Side-chain swaps in a nanobody against 3-dehydroquinate dehydratase

The starting design is a 112-residue nanobody that lays its three CDRs and part of its framework against a patch of helices and loops on an actinomycete 3-dehydroquinate dehydratase.

Target sequence: MVLSGPNLNFLGRREPGLYGDVTLDQIGERVATEATRLGMTADFRQSNSESELVDAAQEAMSAFDAVIINPAGLSFTSIPLRDALAMLPVPVIEVHITNIMARPAEYLHHSHISPIATAVIMGAGAHGYELALQQAAHLAAEKH

Starting nanobody: EVQLVESGGGLVQAGGSLRLSCVASGIGANLNWMAWYRQPPGNERDWVATIFLEYTFYADSVKGRFTVSRDNAKNTLYLQMNSLEPEDTATYYCWDEFREIWGQGTLVTVSS

Structure prediction before any mutation:
């Protein structure tokens, strides 16, 4: 399961800058292609709602082998999302398009998700989603 | 297009107060994830404060002195600056995180 948090649906539709020009639909296509190459299927979702993301995370308890999440601003605010992800019996891979540790705003250095994530990938742009899929496939292979 | 216009800068003596305003305009304008940055003369732009939904975050250097707020009815972001120090002298910029848009800036000068 691949989850994208608030406002990521506007990727590539705003001024050129920190997040680049790749749209979320283009990321979804890259994810689908990479998942197929890895012998996996990807369920790609985006929501602006904390409760919808919590429900999606809970669905992954039994229906998915890994969760890849870019929580966006919820990284810094959402205890409910953190708790839902922390309950999962599968790998949780946190993705950020930018290197949030290199950003000047101090609050960006303290993600609630990172302490409970299996892995954190930041600063790889849109490619970070494909790197996260590769890690998910690697972890799945180790269990078998 | 969304545009951001700052106002309220000026000259103030140390210990004084100012309130900065940032008016957001255009189709799709909202204030859900907004920030204030400042650029002291000859230095890099530094983060000051952020408002995300009902949450606020502050740089350590301004905690207890500055307050970020917004009025959604007026599409206006505010920065209340109290107990100003000469080190607060900078051009202050409004930032929209979602749209990656800067305002033009407003100069604040704090004299001793």
């Amino acid at each position: 399961m691949v989850l994208s948090g608030p406002n990521l649906n506007f990727l590539g539709r705003r001024e050129p800058g920190l997040y680049g020009d790749v749209t979320l639909d283009q990321i979804g296509e890259r994810v689908a292609t990479e998942a197929t190459r890895l012998g996996m299927t990807a369920d790609f979702r985006q929501s602006n709602s904390e409760s919808e993301l919590v429900d999606a995370a809970q669905e992954a308890m039994s229906a998915f082998d890994a969760v890849i999440i870019n929580p966006a601003g919820l990284s810094f605010t959402s205890i409910p999302l953190r708790d839902a992800l922390a309950m999962l019996p599968v790998p949780v891979i946190e993705v950020h398009i930018t290197n949030i540790m290199a950003r000047p705003a101090e609050y960006l250095h303290h993600s609630h998700i990172s302490p409970i994530a299996t892995a954190v990938i930041m600063g790889a742009g849109a490619h970070g989603y494909e790197l996260a899929l590769q890690q998910a496939a690697h972890l799945a292979a180790e269990k078998h | 297009e969304v545009q951001l216009v700052e106002s309220g800068g000026g000259l103030v003596q140390a210990g004084g107060s100012l309130r900065l305003s940032c008016v957001a305009s255009g189709i799709g304008a909202n204030l859900n994830w907004m920030a204030w940055y400042r650029q002291p003369p000859g230095n890099e732009r530094d983060w000051v404060a952020t408002i995300f939904l009902e949450y606020t975050f502050y740089a350590d250097s301004v905690k207890g002195r500055f307050t970020v707020s917004r009025d959604n009815a007026k599409n206006t972001l505010y920065l209340q600056m109290n107990s100003l120090e000469p080190e607060d002298t900078a051009t202050y910029y409004c930032w929209d995180e979602f749209r990656e848009i800067w305002g033009q800036g407003t100069l604040v000068t704090v004299s001793s």

Numbering runs sequentially along each chain and follows no antibody scheme. Every structure and binding outcome here is a computational prediction, and none comes from an assay.

One side of the interface is largely aromatic. The binder's W33, in CDR1, rests on target G73 and hydrogen-bonds to target Y107. From CDR2, T50, F52, Y55 and F57 together cover target G73, T77 and Y107, while framework residues Y37 and W47 lie along target P104 to Y107. The CDR3 side is more polar: binder E97 and E100 form salt bridges with target R103 and R14, respectively, and binder F98 leans on target N7. Each mutant is built on and compared with the best design so far, which we call the reference.

1. E97D/E100I changes both CDR3 glutamates. E97 pairs with target R103 and hydrogen-bonds to target Y19, while E100 pairs with target R14, lies along target G17 to Y19 and hydrogen-bonds to the L18 backbone there. The call for this mutant is that predicted binding is down. It has no reliable pose, so its contacts are unknown. Aspartate has a shorter reach and isoleucine has no charge, so either salt bridge could suffer.

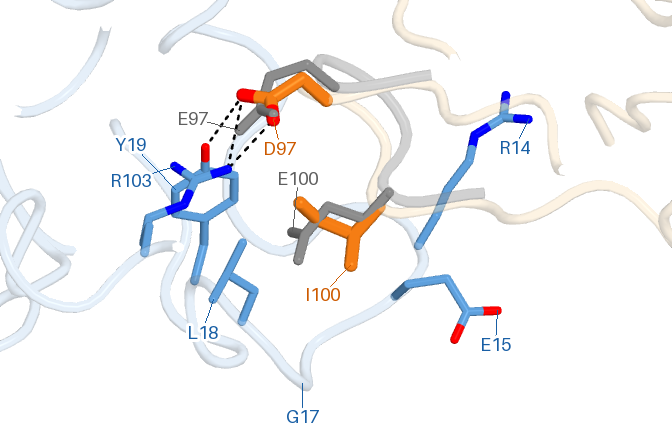
E97D/E100I near target R14, Y19 and R103, with old side chains in gray, new ones in orange and target residues in blue. Here and below, any dashes link polar atoms that lie close in one sampled model; only those that persist from model to model count as bonds in the text.

2. W33F/F52L puts smaller side chains into CDR1 and CDR2. Both original rings sit on target G73, with W33 also bonding to target Y107 and F52 reaching target T77. The short version is that binding is likely worse, and the model cannot settle on a placement. A glycine leaves helix backbone exposed for a broad ring to cover, so shrinking these residues may cost fit. Phenylalanine also lacks the indole NH of tryptophan.

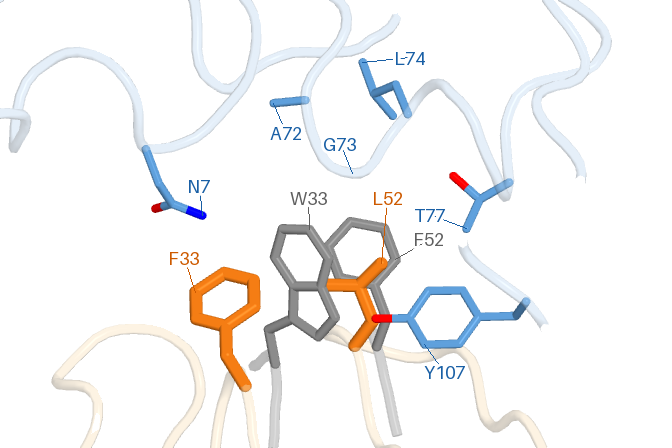
W33F/F52L beside target G73, T77 and Y107.

3. E97N/F98T replaces the CDR3 glutamate that pairs with target R103 and the ring that rests on target N7. In the prediction, this leaves the binder neither more nor less potent. N97 hydrogen-bonds to target Y19 and R103. T98 keeps the backbone bond to target R14, adds a hydrogen bond to target N7 and reaches target F10, while binder F52 picks up target L74. Either the charge at 97 is dispensable or the new contacts make up for it. The starting design remains the reference.

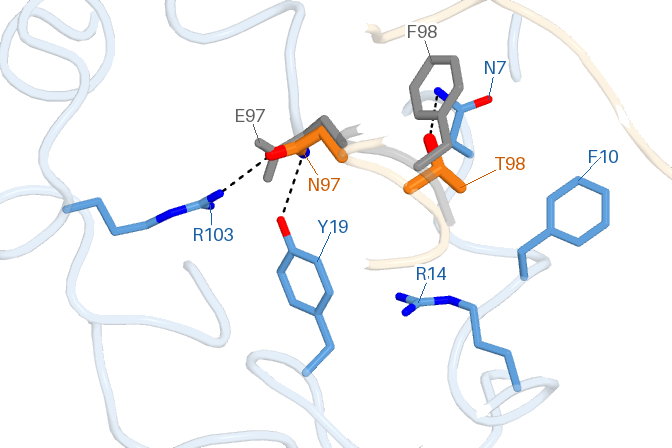
E97N/F98T with target N7, F10, R14, Y19 and R103.

4. W33M/F98Y alters the CDR1 tryptophan over target G73 and Y107, along with the CDR3 ring on target N7. In summary, this is a predicted setback, with no trustworthy pose to inspect. Methionine offers neither the flat face nor the hydrogen bond of W33, and tyrosine makes 98 bulkier. Both mutants lacking W33 have now fared worse, which suggests that it matters, although each carries a second swap.

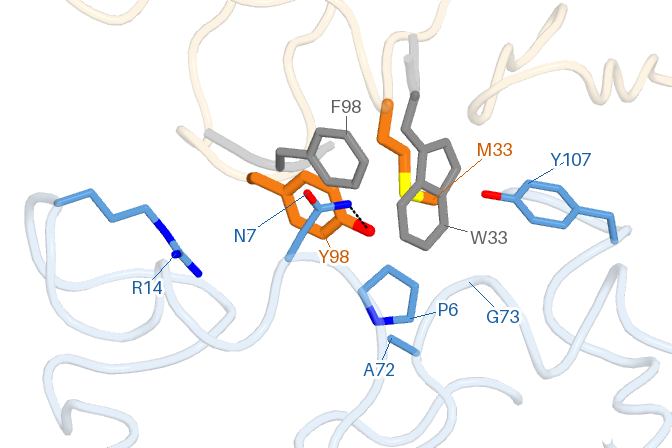
W33M/F98Y among target N7, R14, G73 and Y107.

5. T50Y/W95L enlarges a CDR2 residue lying against target Y107 and shrinks a CDR3 residue with no consistent target contact. The modelled effect on binding, judged against the reference, is a reduction, and the docking is uncertain. A tyrosine at 50 may crowd target Y107, or W95 may be needed to support the nanobody's own loop.

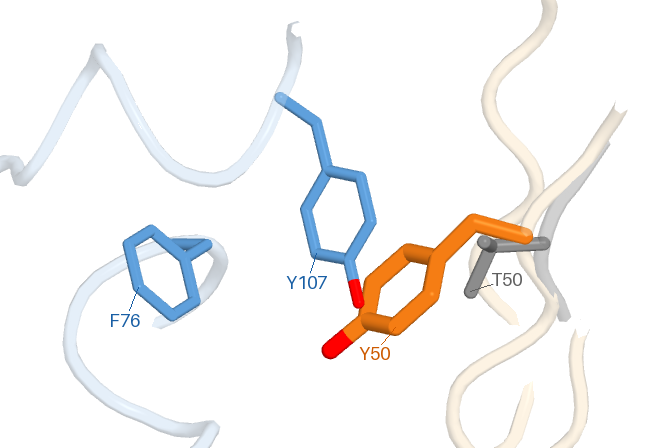
T50Y near target F76 and Y107, with the mutant laid onto the earlier design's pose.

6. Y55H/F98I changes the CDR2 tyrosine on target T77 and the CDR3 phenylalanine, which touches target N7 and makes a backbone bond to target R14. One would expect this mutant to bind far more tightly than the reference. H55 stays on target T77, and I98 fits against target N7 and F10, though without the backbone bond. Binder N32 gains a hydrogen bond to target N7, binder F52 spreads onto target P6 and L74, and binder E100 leaves target G17. A compact, branched residue at 98 may let the neighboring loops seat more closely, but H55 could share the credit. Both swaps enter the reference.

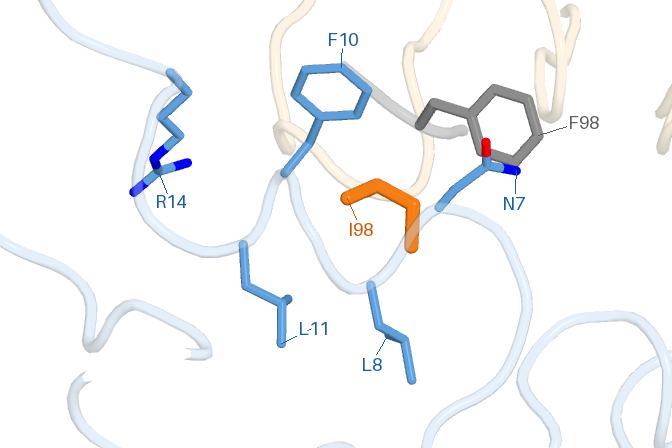
F98I beside target N7, L8, F10, L11 and R14.

7. N30S/N32Y works on CDR1, where N30 grazes target N7 and F10 and N32 hydrogen-bonds to target N7. The call here is that computed binding is down. S30 makes no lasting contact, and Y32 only brushes target N7. The lost hydrogen bond is a plausible cause, since a long phenol cannot put its polar group where a short amide does.

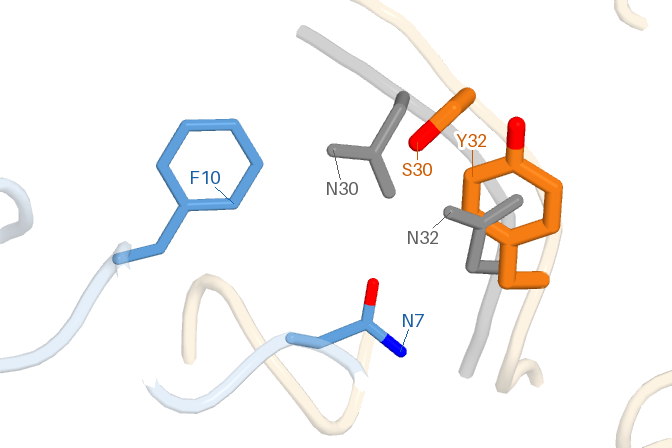
N30S/N32Y near target N7 and F10.

8. N32D/R99L puts a charge on the CDR1 partner of target N7 and removes a CDR3 arginine that lies on target F10. In short, binding is likely better. D32 keeps the hydrogen bond to target N7 and now also packs against it, while L99 rests on target R14 and bonds to it through the backbone. A carboxylate is a good acceptor for an amide, and losing a positive charge near target R13 and R14 may ease repulsion. The two effects cannot be separated, and both swaps are carried forward.

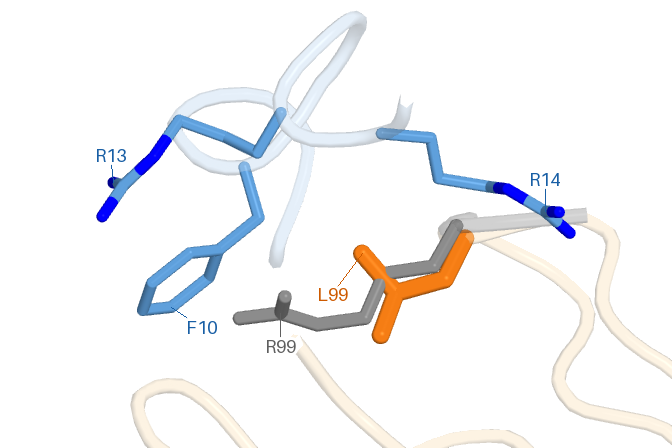
R99L with target F10, R13 and R14.

9. D32N/I98F restores the starting residues at two positions, where D32 bonds to target N7 and I98 lies against target N7 and F10. The pair is predicted to render the binder much less potent. N32 is left skimming target N7, and F98 regains its backbone bond to target R14 but misses target F10. Binder L99 loses its backbone bond to target R14, and binder I101 loses its packing there. Since N32 bonds well alongside I98 in mutant 6, the ring at 98 may be unsettling its neighbors.

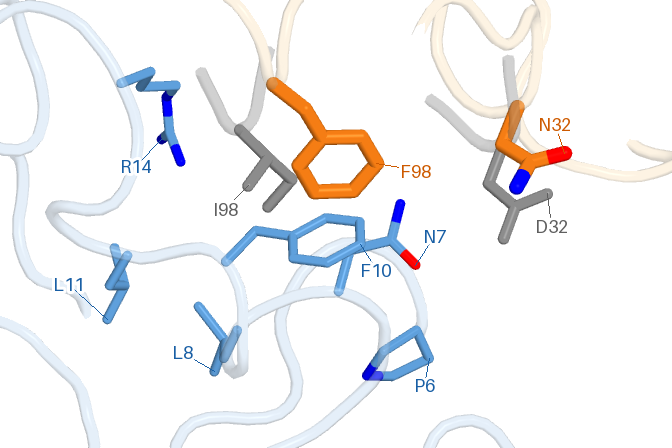
D32N/I98F among target P6, N7, F10 and R14.

10. D32F/H55S replaces the CDR1 aspartate bonded to target N7 and the CDR2 histidine on target T77. The summary is a large predicted setback. F32 still touches target N7 but cannot hydrogen-bond to it, and a new bond from binder N30 to that residue evidently does not compensate. S55 still meets target T77, presumably over less surface. As in mutant 7, a ring at 32 accompanies a loss, again with another swap present.

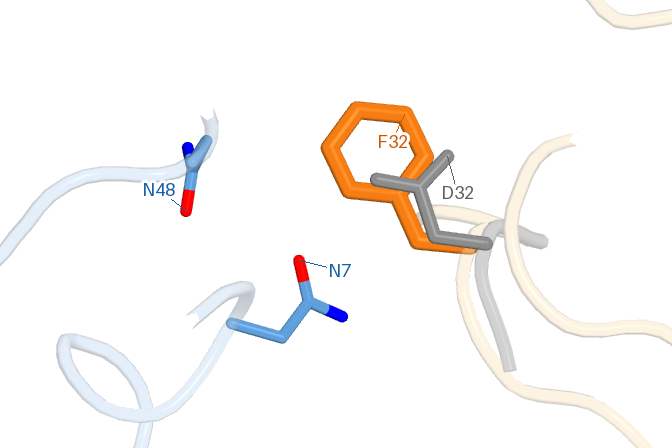
D32F near target N7 and N48.

11. I101F changes a CDR3 residue that lies against target R14. Its computed effect on binding, relative to the reference, is neutral. F101 makes only glancing contact with the arginine, which suggests that close packing here contributes little. I101 stays.

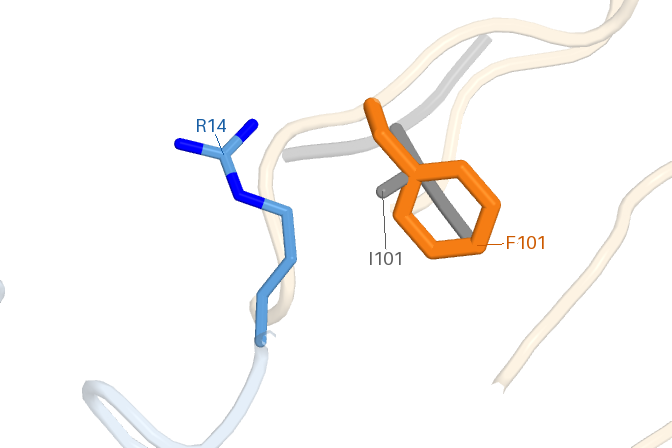
I101F beside target R14.

12. G28L/N30I adds hydrophobic side chains to CDR1, where G28 just reaches target F10 and N30 lightly touches target N7 and F10. One would expect this mutant to bind about as tightly as the reference. L28 packs against target F10 and R13, and I30 against target F10, while binder L99 loses its backbone bond to target R14. The added surface may be offset by that loss or by the cost of replacing a flexible glycine. Neither swap is kept.

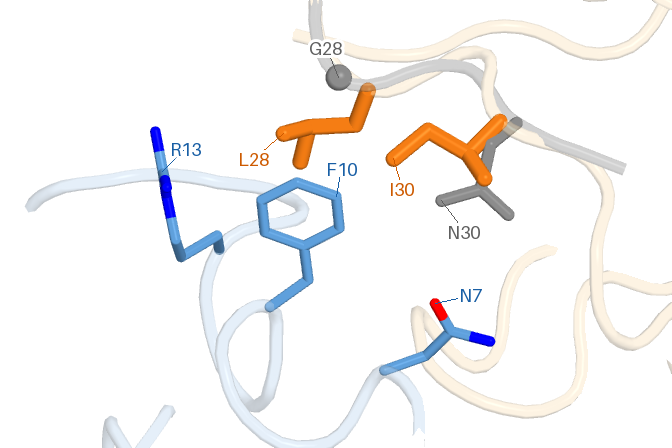
G28L/N30I with target N7, F10 and R13.

13. E100R reverses a CDR3 charge that, in the current reference, only skirts target R14 and T98. The call is that predicted binding is flat. R100 brushes target T98, binder F57 comes off target F76, and binder L99 loses its backbone bond to target R14. Tolerance of a reversed charge suggests that the original salt bridge counts for little in this background. E100 is retained.

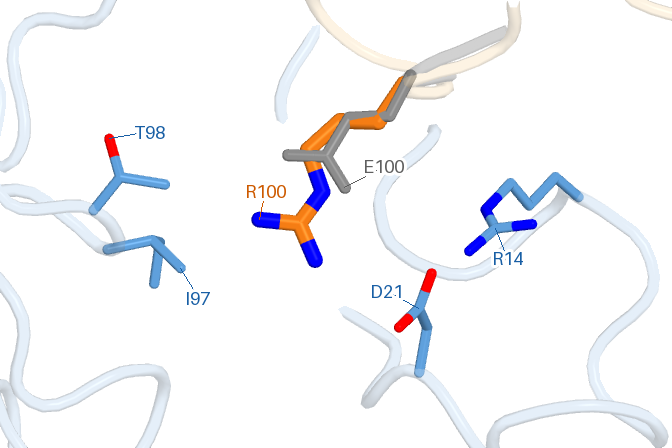
E100R near target R14, D21, I97 and T98.

14. L53Q makes a CDR2 residue polar at a position with no regular target contact. The short version is that binding is likely better. Q53 sits just within reach of target P6, N48 and L74, and binder E1 comes near target E15, a like charge. These contacts do not explain the gain, though an amide may suit a partly exposed rim better than leucine does. Q53 joins the reference.

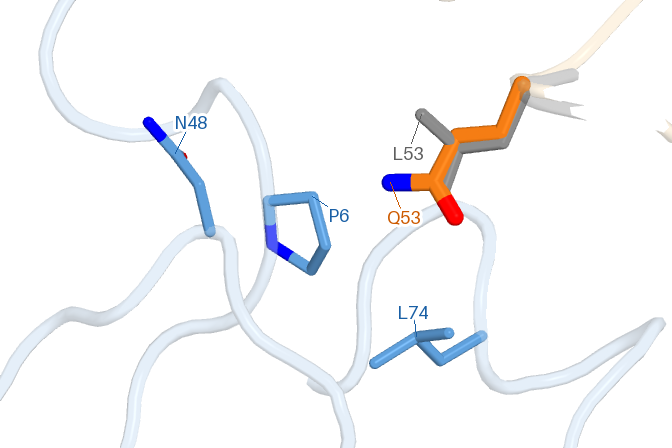
L53Q beside target P6, N48 and L74.

15. T50S trims a methyl group from the CDR2 residue against target Y107. The swap is modelled to leave the binder's potency about where it was. S50 still meets target Y107, binder Y37 regains target P104, and binder W47 loses target E106. Either small hydroxyl side chain appears to fit, and T50 stays.

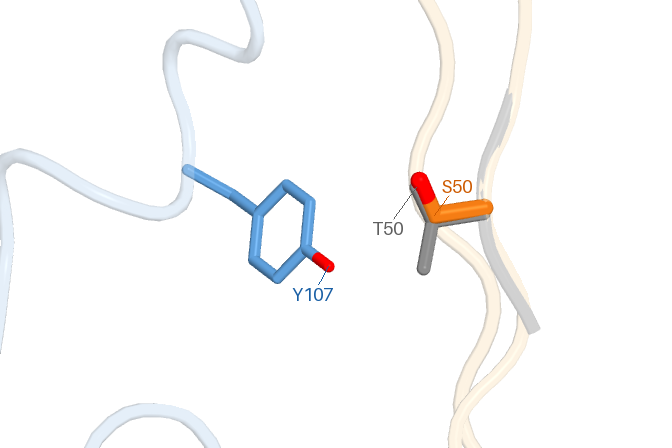
T50S beside target Y107.

16. T50Y/I98E puts a ring at the CDR2 position against target Y107 and a charge at the CDR3 position against target N7 and F10. In summary, the prediction is a severe setback, and no convincing pose emerges. Tyrosine may be too large at 50, as suspected in mutant 5, and a carboxylate would be costly to bury next to target F10. Either could be responsible.

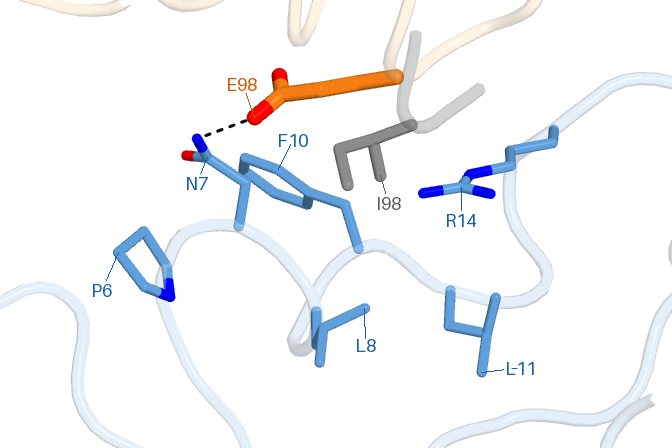
I98E among target N7, L8, F10, L11 and R14.

The best design overall is mutant 14, which carries N32D/L53Q/Y55H/F98I/R99L. It is predicted to bind far better than the starting design, and its interface is modelled with confidence.

Final nanobody: EVQLVESGGGLVQAGGSLRLSCVASGIGANLDWMAWYRQPPGNERDWVATIFQEHTFYADSVKGRFTVSRDNAKNTLYLQMNSLEPEDTATYYCWDEILEIWGQGTLVTVSS

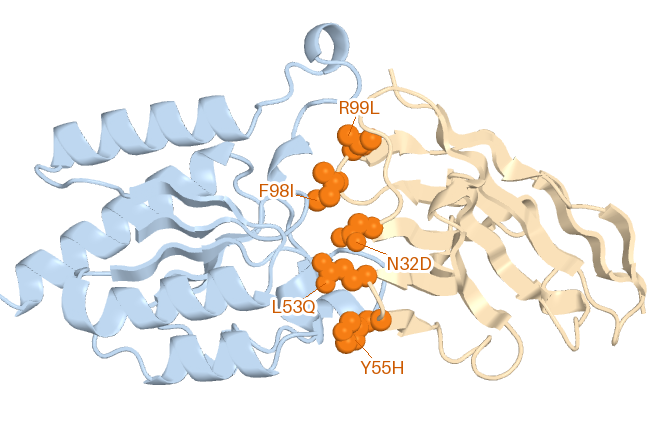
The whole final complex, with the target in pale blue, the binder in pale orange and the side chains that differ from the start as orange spheres.

The predictions favor a binder that holds two neighboring patches. On the target surface formed by G73, L74, F76, T77 and Y107, they favor broad aromatic side chains at binder 33, 47, 52 and 57, with W33 hydrogen-bonding to target Y107. The case for 47 and 57 rests on contacts alone. Binder 50 does well with threonine or serine, and the best design has histidine at 55, over target T77.

Around target N7 and F10, the predictions favor a short hydrogen-bond acceptor at binder 32, preferably aspartate, and a compact hydrophobic residue such as isoleucine at 98. Leucine is preferred to arginine at binder 99, near target R13 and R14. These preferences come from paired swaps, and only the advantage of glutamine over leucine at binder 53 is isolated. Binder E97 and E100 pair with target R103 and R14 in the final model, but each charge can be given up in some background with little predicted change.

The things to avoid, again judging from paired swaps, are rings at binder 32 and 50, a ring or an acid at 98, smaller side chains at 33 and 52, serine at 55, and shortening E97 while making 100 hydrophobic. Extra hydrophobic bulk at binder 28, 30 or 101 brings no predicted gain.